# Substitutions in a minibinder against HypA

The target is the bacterial hydrogenase maturation nickel metallochaperone HypA.

Target sequence: MHELSIAHEIVETVRRYLPTGETKPVKRVSLRVGALNRLTPDSLRFCFEAASRGTVVEGAKLDIEETSGDEIRVVEFDLDDRSFP

Starting binder sequence: LNTLRIRPEKDENGTIIVRLTRPGKIEFSDTFEIPGIEVTIELNNEGEDVAIIRISVKKKGISEDEVIEIIRPLIAIVRSIFRYLAKLAQ

In silico complex, binder last:
């Protein structure tokens, strides 16, 4: 499934920057998707929720900016990182 | 507002750059290097609160996975510094 495979890649791209033991620190992932990929944004959001379960990305909102090219890129992600444990 | 934003990118020379930003102001600046790999970490508080991790890998053929293994603990260190500084500002 095209959107599911891309969703797994997005989750992996973000989680590579973080240690594995954190409890759901990622709150938002910003994605740029070129229109030439012919992705369905609602399907991608659904697949992203599924792919993120059990990871540090679980529960994160996926923000999608559609562009004209063939790009698929994670632009930024936000952590809720304000507390000192 | 205490959301930490992380923007991974590459510059035009292939240097990997990770920008970590947060709302608010932190007055802190530090730069250091790690032997064997040219790494610069700059914490800059002019204007917006920004930490910039720049990694210029001197070894040819190093994979992206190897670069991420270097970046991940550096990100963790910067996050700890930001959390500590934010606590002091309270």
């Amino acid at each position: 499934m095209h959107e599911l495979s891309i969703a797994h890649e997005i989750v992996e791209t973000v989680r590579r920057y973080l240690p594995t033991g954190e409890t759901k620190p990622v709150k938002r992932v910003s994605l740029r998707v070129g229109a030439l990929n012919r992705l369905t944004p609602d399907s991608l959001r659904f697949c992203f929720e599924a792919a993120s379960r059990g990871t540090v990305v679980e529960g994160a909102k996926l923000d999608i900016e559609e562009t004209s090219g063939d790009e698929i890129r994670v632009v930024e992600f936000d952590l809720d990182d304000r507390s000192f444990p | 507002l205490n959301t930490l934003r992380i923007r991974p990118e590459k510059d035009e020379n292939g240097t990997i750059i990770v920008r970590l930003t947060r709302p608010g102001k932190i007055e802190f600046s530090d730069t250091f290097e790690i032997p064997g790999i040219e790494v610069t970490i700059e914490l800059n508080n002019e204007g917006e609160d920004v930490a910039i991790i720049r990694i210029s890998v001197k070894k040819k053929g190093i994979s992206e996975d190897e670069v991420i293994e270097i970046i991940r603990p550096l990100i963790a260190i910067v996050r700890s510094i930001f959390r500590y500084l934010a606590k002091l500002a309270q």

Every structure and every effect on binding described here comes from computation, not from experiment.

## 1. R7N+I68V

What does R7N+I68V do to affinity for the target?

It is predicted to lower it sharply. In the starting binder, R7 on the first strand forms a salt bridge with target E76, and I68 on the helix rests against target R16 and Y17. Asparagine removes the charge and valine shortens the hydrophobic side chain. Either could matter, but the mutant cannot be placed reliably on HypA. The starting design remains the template, the best design so far, from which the next mutant is made.

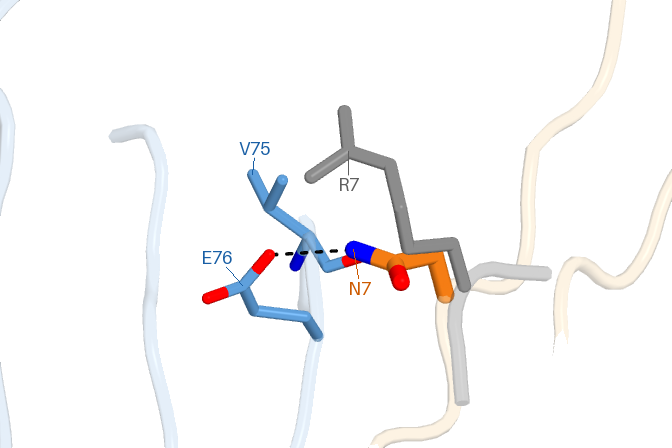
R7N near target V75 and E76, with the old side chain in gray, the new one in orange and target residues in blue. Dashes in these pictures mark polar contacts in a single prediction; the discussion ignores those that don't recur across predictions.

## 2. N2D

Does the N2D mutant hold on to the target more tightly?

Seemingly yes, and by a wide predicted margin. Binder N2, in a loop, only grazes target L79, D81 and R82. D2 makes a backbone hydrogen bond with target D81 and settles against target R82 in a salt bridge. That attraction plausibly outweighs the nearby negative charge of target D80 and some lost packing at binder I6, P8 and R79. This mutant becomes the template.

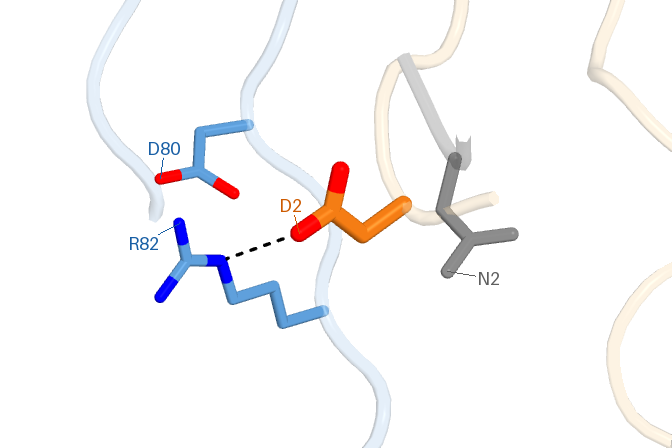
N2D beside target D80 and R82.

## 3. T3S+I55A+R79I

Can T3S+I55A+R79I be regarded as beneficial for engaging the target?

No, it is predicted to be strongly detrimental. Binder T3 hydrogen-bonds to target K27 and leans on target D78, whereas serine hardly reaches them. On the binder helix, R79 forms salt bridges with target E22 and D81, which isoleucine exchanges for contact with target P19. Binder position 55 has no stable contact either way. The lost polar pairings are a likely cause, though no single substitution can be blamed.

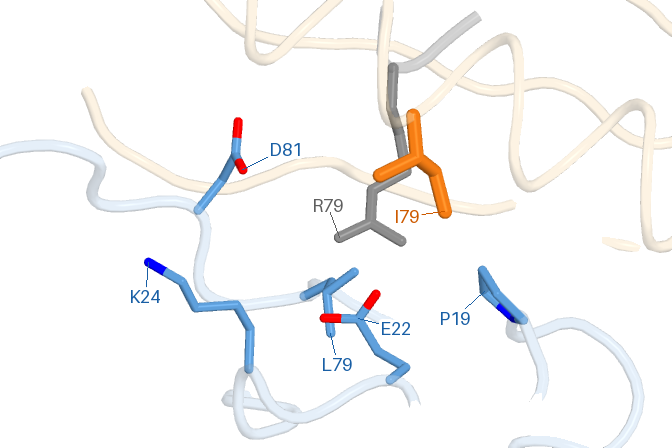
R79I among target P19, E22, K24, L79 and D81.

## 4. I6N+P8Q

How is I6N+P8Q expected to affect complex formation?

Complex formation is predicted to be heavily disfavoured. Binder I6 pairs its backbone with target F77 and packs against that residue, while binder P8 lies against target Y17. The mutant docks differently, with its N6 making no lasting contact and its Q8 meeting target R73. Polar amides probably suit this aromatic patch poorly.

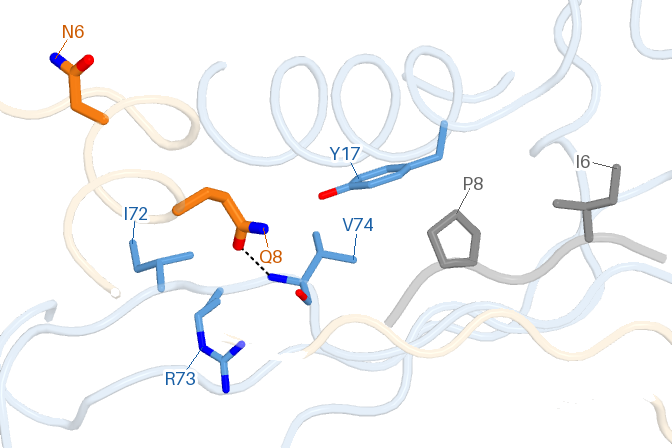
P8Q and I6N with target Y17, I72, R73 and V74, the old binder overlaid on the new pose.

## 5. R7H+E69R

What happens to affinity with R7H+E69R?

Predicted affinity falls. Binder H7 still touches target E76, but offers a hydrogen bond where arginine makes a salt bridge, and it loses contact with target V75. On the binder helix, E69 pairs with target R16, and reversing its charge ends that pairing. Both substitutions reduce charge complementarity, so either may contribute.

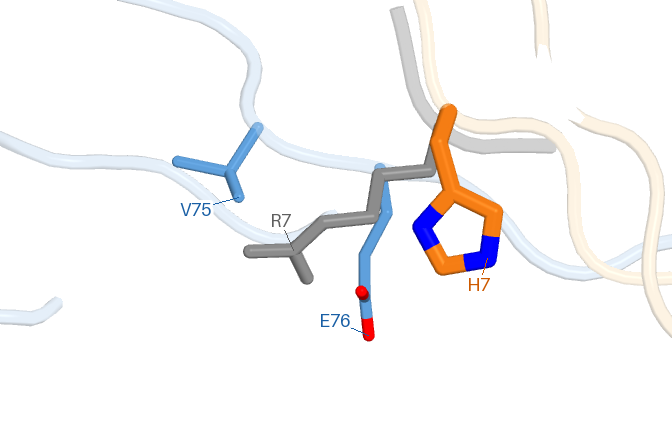
R7H beside target V75 and E76.

## 6. P8F+E69S

Does P8F+E69S give the binder a firmer grip?

Seemingly not; its modelled grip loosens greatly. Binder F8 keeps proline's contact with target Y17, reaches target F77 and adds a backbone hydrogen bond to target V75. However, binder S69 lacks glutamate's salt bridge to target R16, and binder R7 slips off target V75. Those losses may dominate, or proline may help shape the strand. Added contacts do not guarantee a better design.

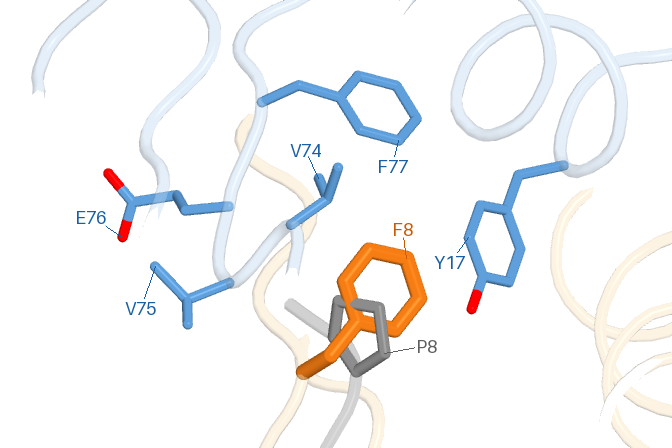
P8F with target Y17, V74, V75, E76 and F77.

## 7. I6Y+D65E

Is I6Y+D65E beneficial for engagement of HypA?

No, it is computed to be very harmful, and no dependable binding arrangement emerges. In the template, I6 sits against target F77, while D65 on the helix holds target R16 through a salt bridge and a backbone hydrogen bond. Tyrosine may be too bulky, and glutamate may carry the same charge too far out, but their effects cannot be separated.

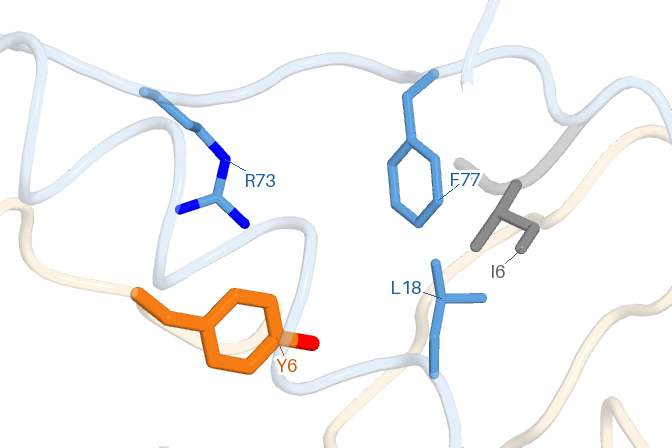
I6Y with target L18, R73 and F77, the mutant overlaid on the earlier design's pose.

## 8. L43R

What outcome would you predict for complex formation with L43R?

Complex formation is predicted to be disfavoured. Position 43 lies on the binder's fourth strand, and neither leucine nor arginine makes a persistent contact with HypA. The contacts do not explain this result.

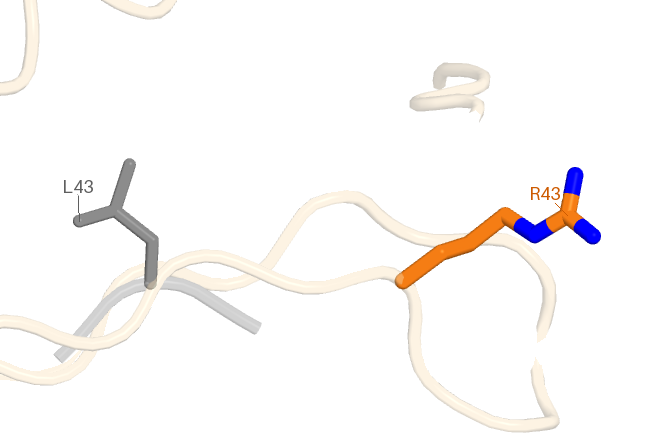
L43R, with the old binder overlaid on the new pose and no target residue near enough to draw.

## 9. E9K+R83K

What does E9K+R83K do to affinity?

It lowers predicted affinity substantially. Binder R83, late in the helix, forms a salt bridge with target D81 that lysine does not keep, while binder position 9 stays out of steady contact. New contacts from binder R72 and A76 apparently fail to compensate. Arginine's longer reach and broad guanidinium group may matter, although the charge reversal at position 9 could also be responsible.

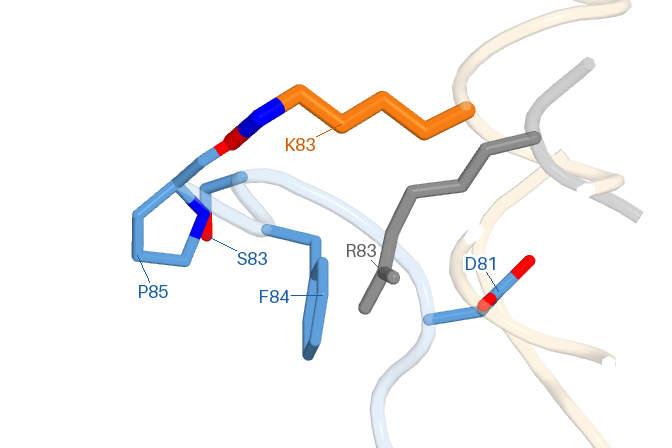
R83K near target D81, S83, F84 and P85.

## 10. D65Y+R72W

Does the D65Y+R72W mutant cling to HypA more tightly?

Apparently not; its predicted hold is far weaker, and its placement is uncertain. In the template, D65 pairs with target R16, while R72 hydrogen-bonds to the backbone of that same residue and lies against target L18. Large aromatic side chains at these helix positions probably disrupt this polar attachment.

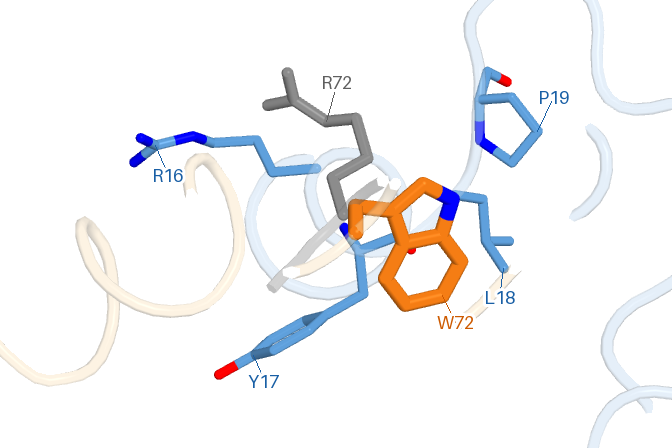
R72W with target R16, Y17, L18 and P19, the mutant overlaid on the earlier design's pose.

## 11. D2N+E27N+T31I

Can D2N+E27N+T31I be counted as helpful for engaging the target?

No, it is predicted to be highly detrimental. Binder N2 keeps the backbone hydrogen bond to target D81 and still touches target R82, but a neutral amide cannot form the salt bridge. Binder positions 27 and 31 have no lasting target contact before or after. The result fits the advantage of aspartate in mutant 2, though the other substitutions may add to the loss.

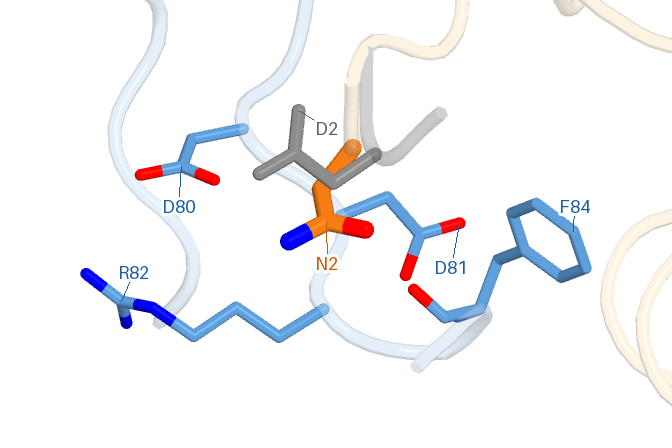
D2N with target D80, D81, R82 and F84.

## 12. D65Y+R72M

How should D65Y+R72M affect formation of the complex?

It is predicted to disfavour it strongly, leaving no trustworthy docked structure. Methionine is slimmer than tryptophan, but it cannot donate the side-chain hydrogen bond that binder R72 gives to the backbone of target R16. Tyrosine again removes the charge of binder D65. Since mutant 10 shares D65Y, that substitution alone could account for both results.

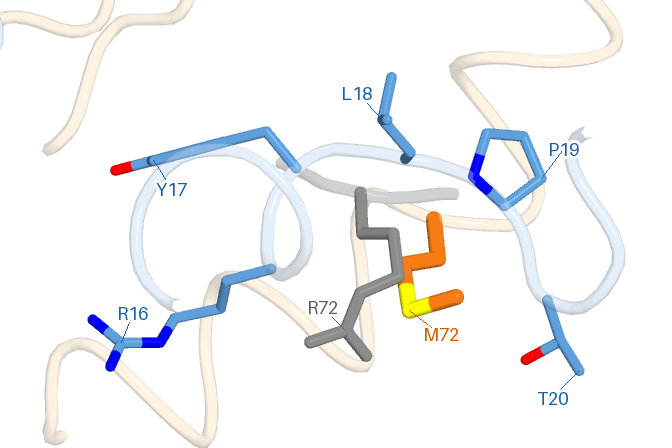
R72M near target R16, Y17, L18, P19 and T20.

## 13. T21I+L43R+K60L

What effect does T21I+L43R+K60L have on affinity?

It is predicted to raise it. These binder positions, on the second strand, the fourth strand and a loop, make no steady contact with HypA before or after. Elsewhere, binder I6 and R79 now pack against target L79, and binder L4 against target D81, while binder R5 loses its salt bridge to target D78. The benefit may come indirectly from closer seating around target L79. L43R alone is unfavourable, which points to its companions or to the combination. All three substitutions join N2D in the template.

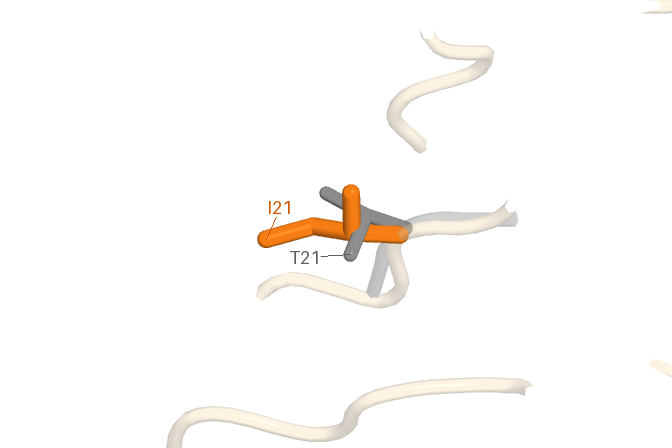
T21I, with no target residue near enough to draw.

## 14. L4F+K87M

Does the L4F+K87M mutant grip the target more firmly?

Seemingly not; the computed grip is much looser. Binder L4 pairs its backbone with target L79 and nestles against target L79 and D81. Phenylalanine keeps the hydrogen bond, but both it and binder I6 lose their packing against L79, suggesting that the rigid ring fits poorly. Near the end of the binder helix, M87 merely brushes target F84 where lysine has no stable contact, and its share of the loss is unknown.

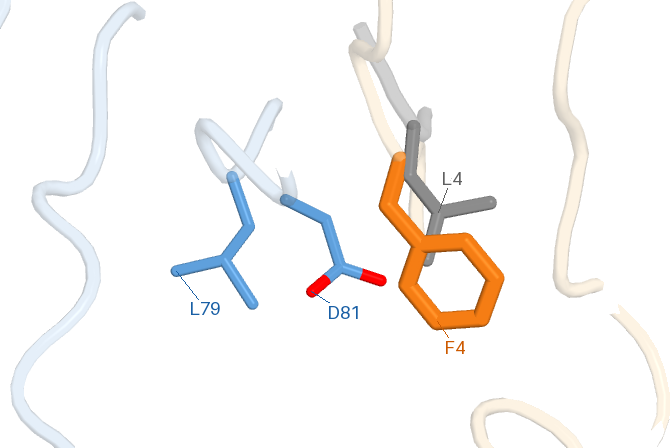
L4F beside target L79 and D81.

## 15. R7W+R79Y

Does R7W+R79Y benefit engagement of the target?

No, it is expected to impair it severely. Binder R7 forms a salt bridge with target E76, and binder R79 does so with target E22 and D81. W7 only skims target V75 and E76, while Y79 rests against target F84 instead. Packing by binder L4 and I6 also diminishes. Neutral rings seem poor replacements for arginines facing acidic residues.

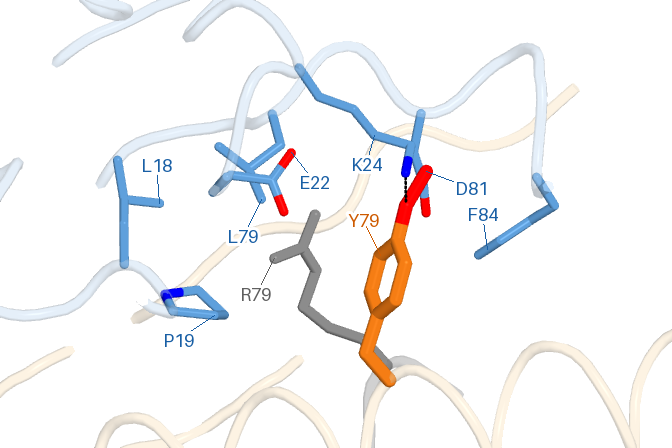
R79Y among target L18, P19, E22, K24, L79, D81 and F84.

## 16. V18A

What do you expect V18A to do to complex formation?

Complex formation is predicted to be disfavoured. Binder V18, on the second strand, lightly touches target Y17, and alanine loses even that. Binder R79 also stops packing against target L79. With so little direct contact at stake, valine may matter mainly as support for the binder's own structure.

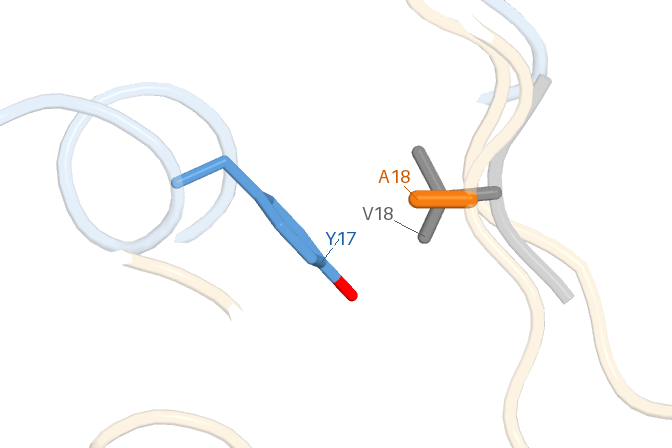
V18A near target Y17.

## 17. L1Q+P23E

What does L1Q+P23E do to affinity for HypA?

It raises predicted affinity. Neither the binder's first residue nor position 23 on its second strand holds a stable target contact in either design, so the contacts offer no explanation. Both substitutions add polarity, but neither can be credited alone. Both enter the template.

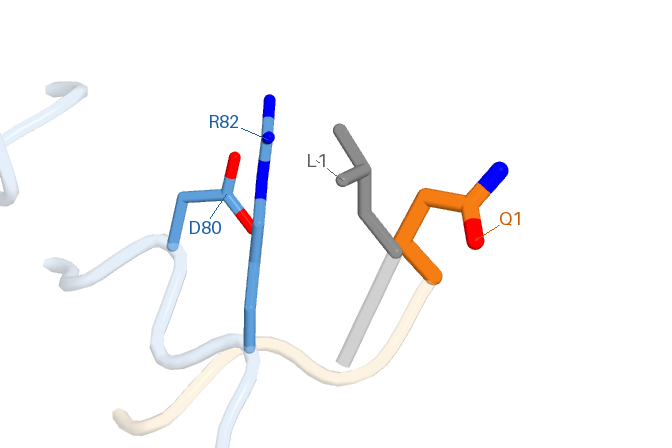
L1Q with target D80 and R82.

## 18. I6L

Does the I6L mutant hold HypA more tightly?

Seemingly not; its predicted grip loosens. Binder L6 preserves the backbone hydrogen bond and packing with target F77, but loses isoleucine's contact with target L79. The two side chains are similar in size and hydrophobicity, so shape is the likely difference. Isoleucine branches next to the backbone, which also tends to suit a strand.

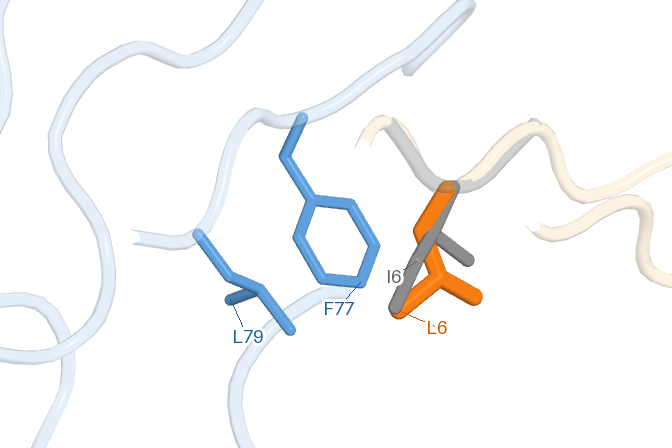
I6L beside target F77 and L79.

## 19. D2N+D30P

Can D2N+D30P be regarded as beneficial for binding?

No, it is predicted to be markedly detrimental. In this template, D2 only grazes target L79, D80 and D81, and N2 actually gains a backbone hydrogen bond to D81, so direct contacts do not account for the loss. The missing negative charge may still matter. Binder position 30 has no steady target contact, but proline lacks a backbone amide hydrogen and could disturb the third strand.

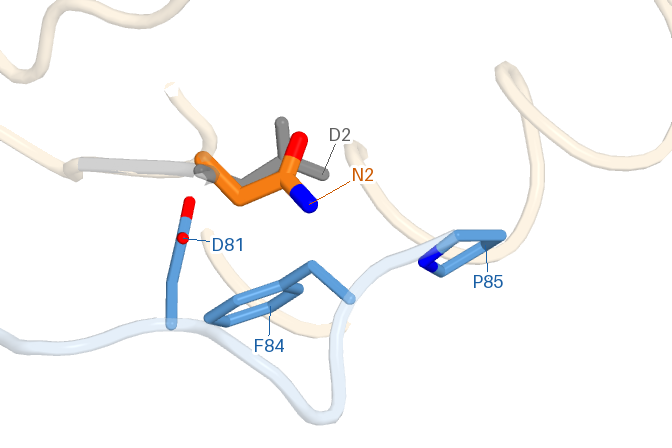
D2N with target D81, F84 and P85.

## What HypA wants from a binder

The best design is mutant 17, which carries L1Q+N2D+T21I+P23E+L43R+K60L. It is predicted to bind far better than the starting design, and its interface is modelled with confidence.

Final sequence: QDTLRIRPEKDENGTIIVRLIREGKIEFSDTFEIPGIEVTIERNNEGEDVAIIRISVKKLGISEDEVIEIIRPLIAIVRSIFRYLAKLAQ

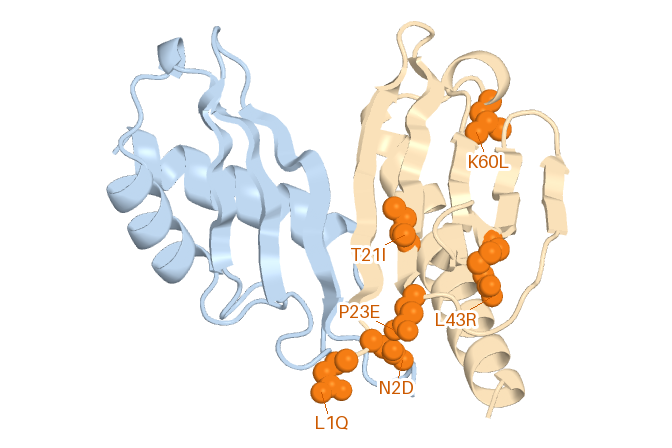
The whole final complex, with the target in pale blue, the binder in pale orange and side chains that differ from the start as orange spheres.

The predictions favour a first strand that pairs its backbone with target F77 and L79, using binder I6 and L4 as well-fitting aliphatic side chains. Isoleucine is preferred even to leucine at position 6. Between and beside them, binder T3 hydrogen-bonds to target K27, and binder R5 and R7 supply positive charge to target E76. At binder position 2, aspartate is favoured over asparagine, although its salt bridge to target R82 does not persist in the final model.

On the binder helix, the favoured design places hydrophobic I68, I71 and I75 around target Y17, joined by P8 from the strand. Binder R72 reaches the backbone of target R16, binder R79 pairs with target E22 and D81, and binder R83 lies against target F84. Acidic D65 and E69 on the binder, which pair with target R16 in earlier templates, also appear worth keeping.

The predictions argue against replacing the interface arginines, putting polar or aromatic residues in place of binder I6 or P8, enlarging binder L4 or trimming binder V18. Most of these warnings come from combined substitutions, so they are less certain for any one position. Apart from N2D, the predicted gains come from positions with no steady target contact, with the side chains that carry the interface left intact.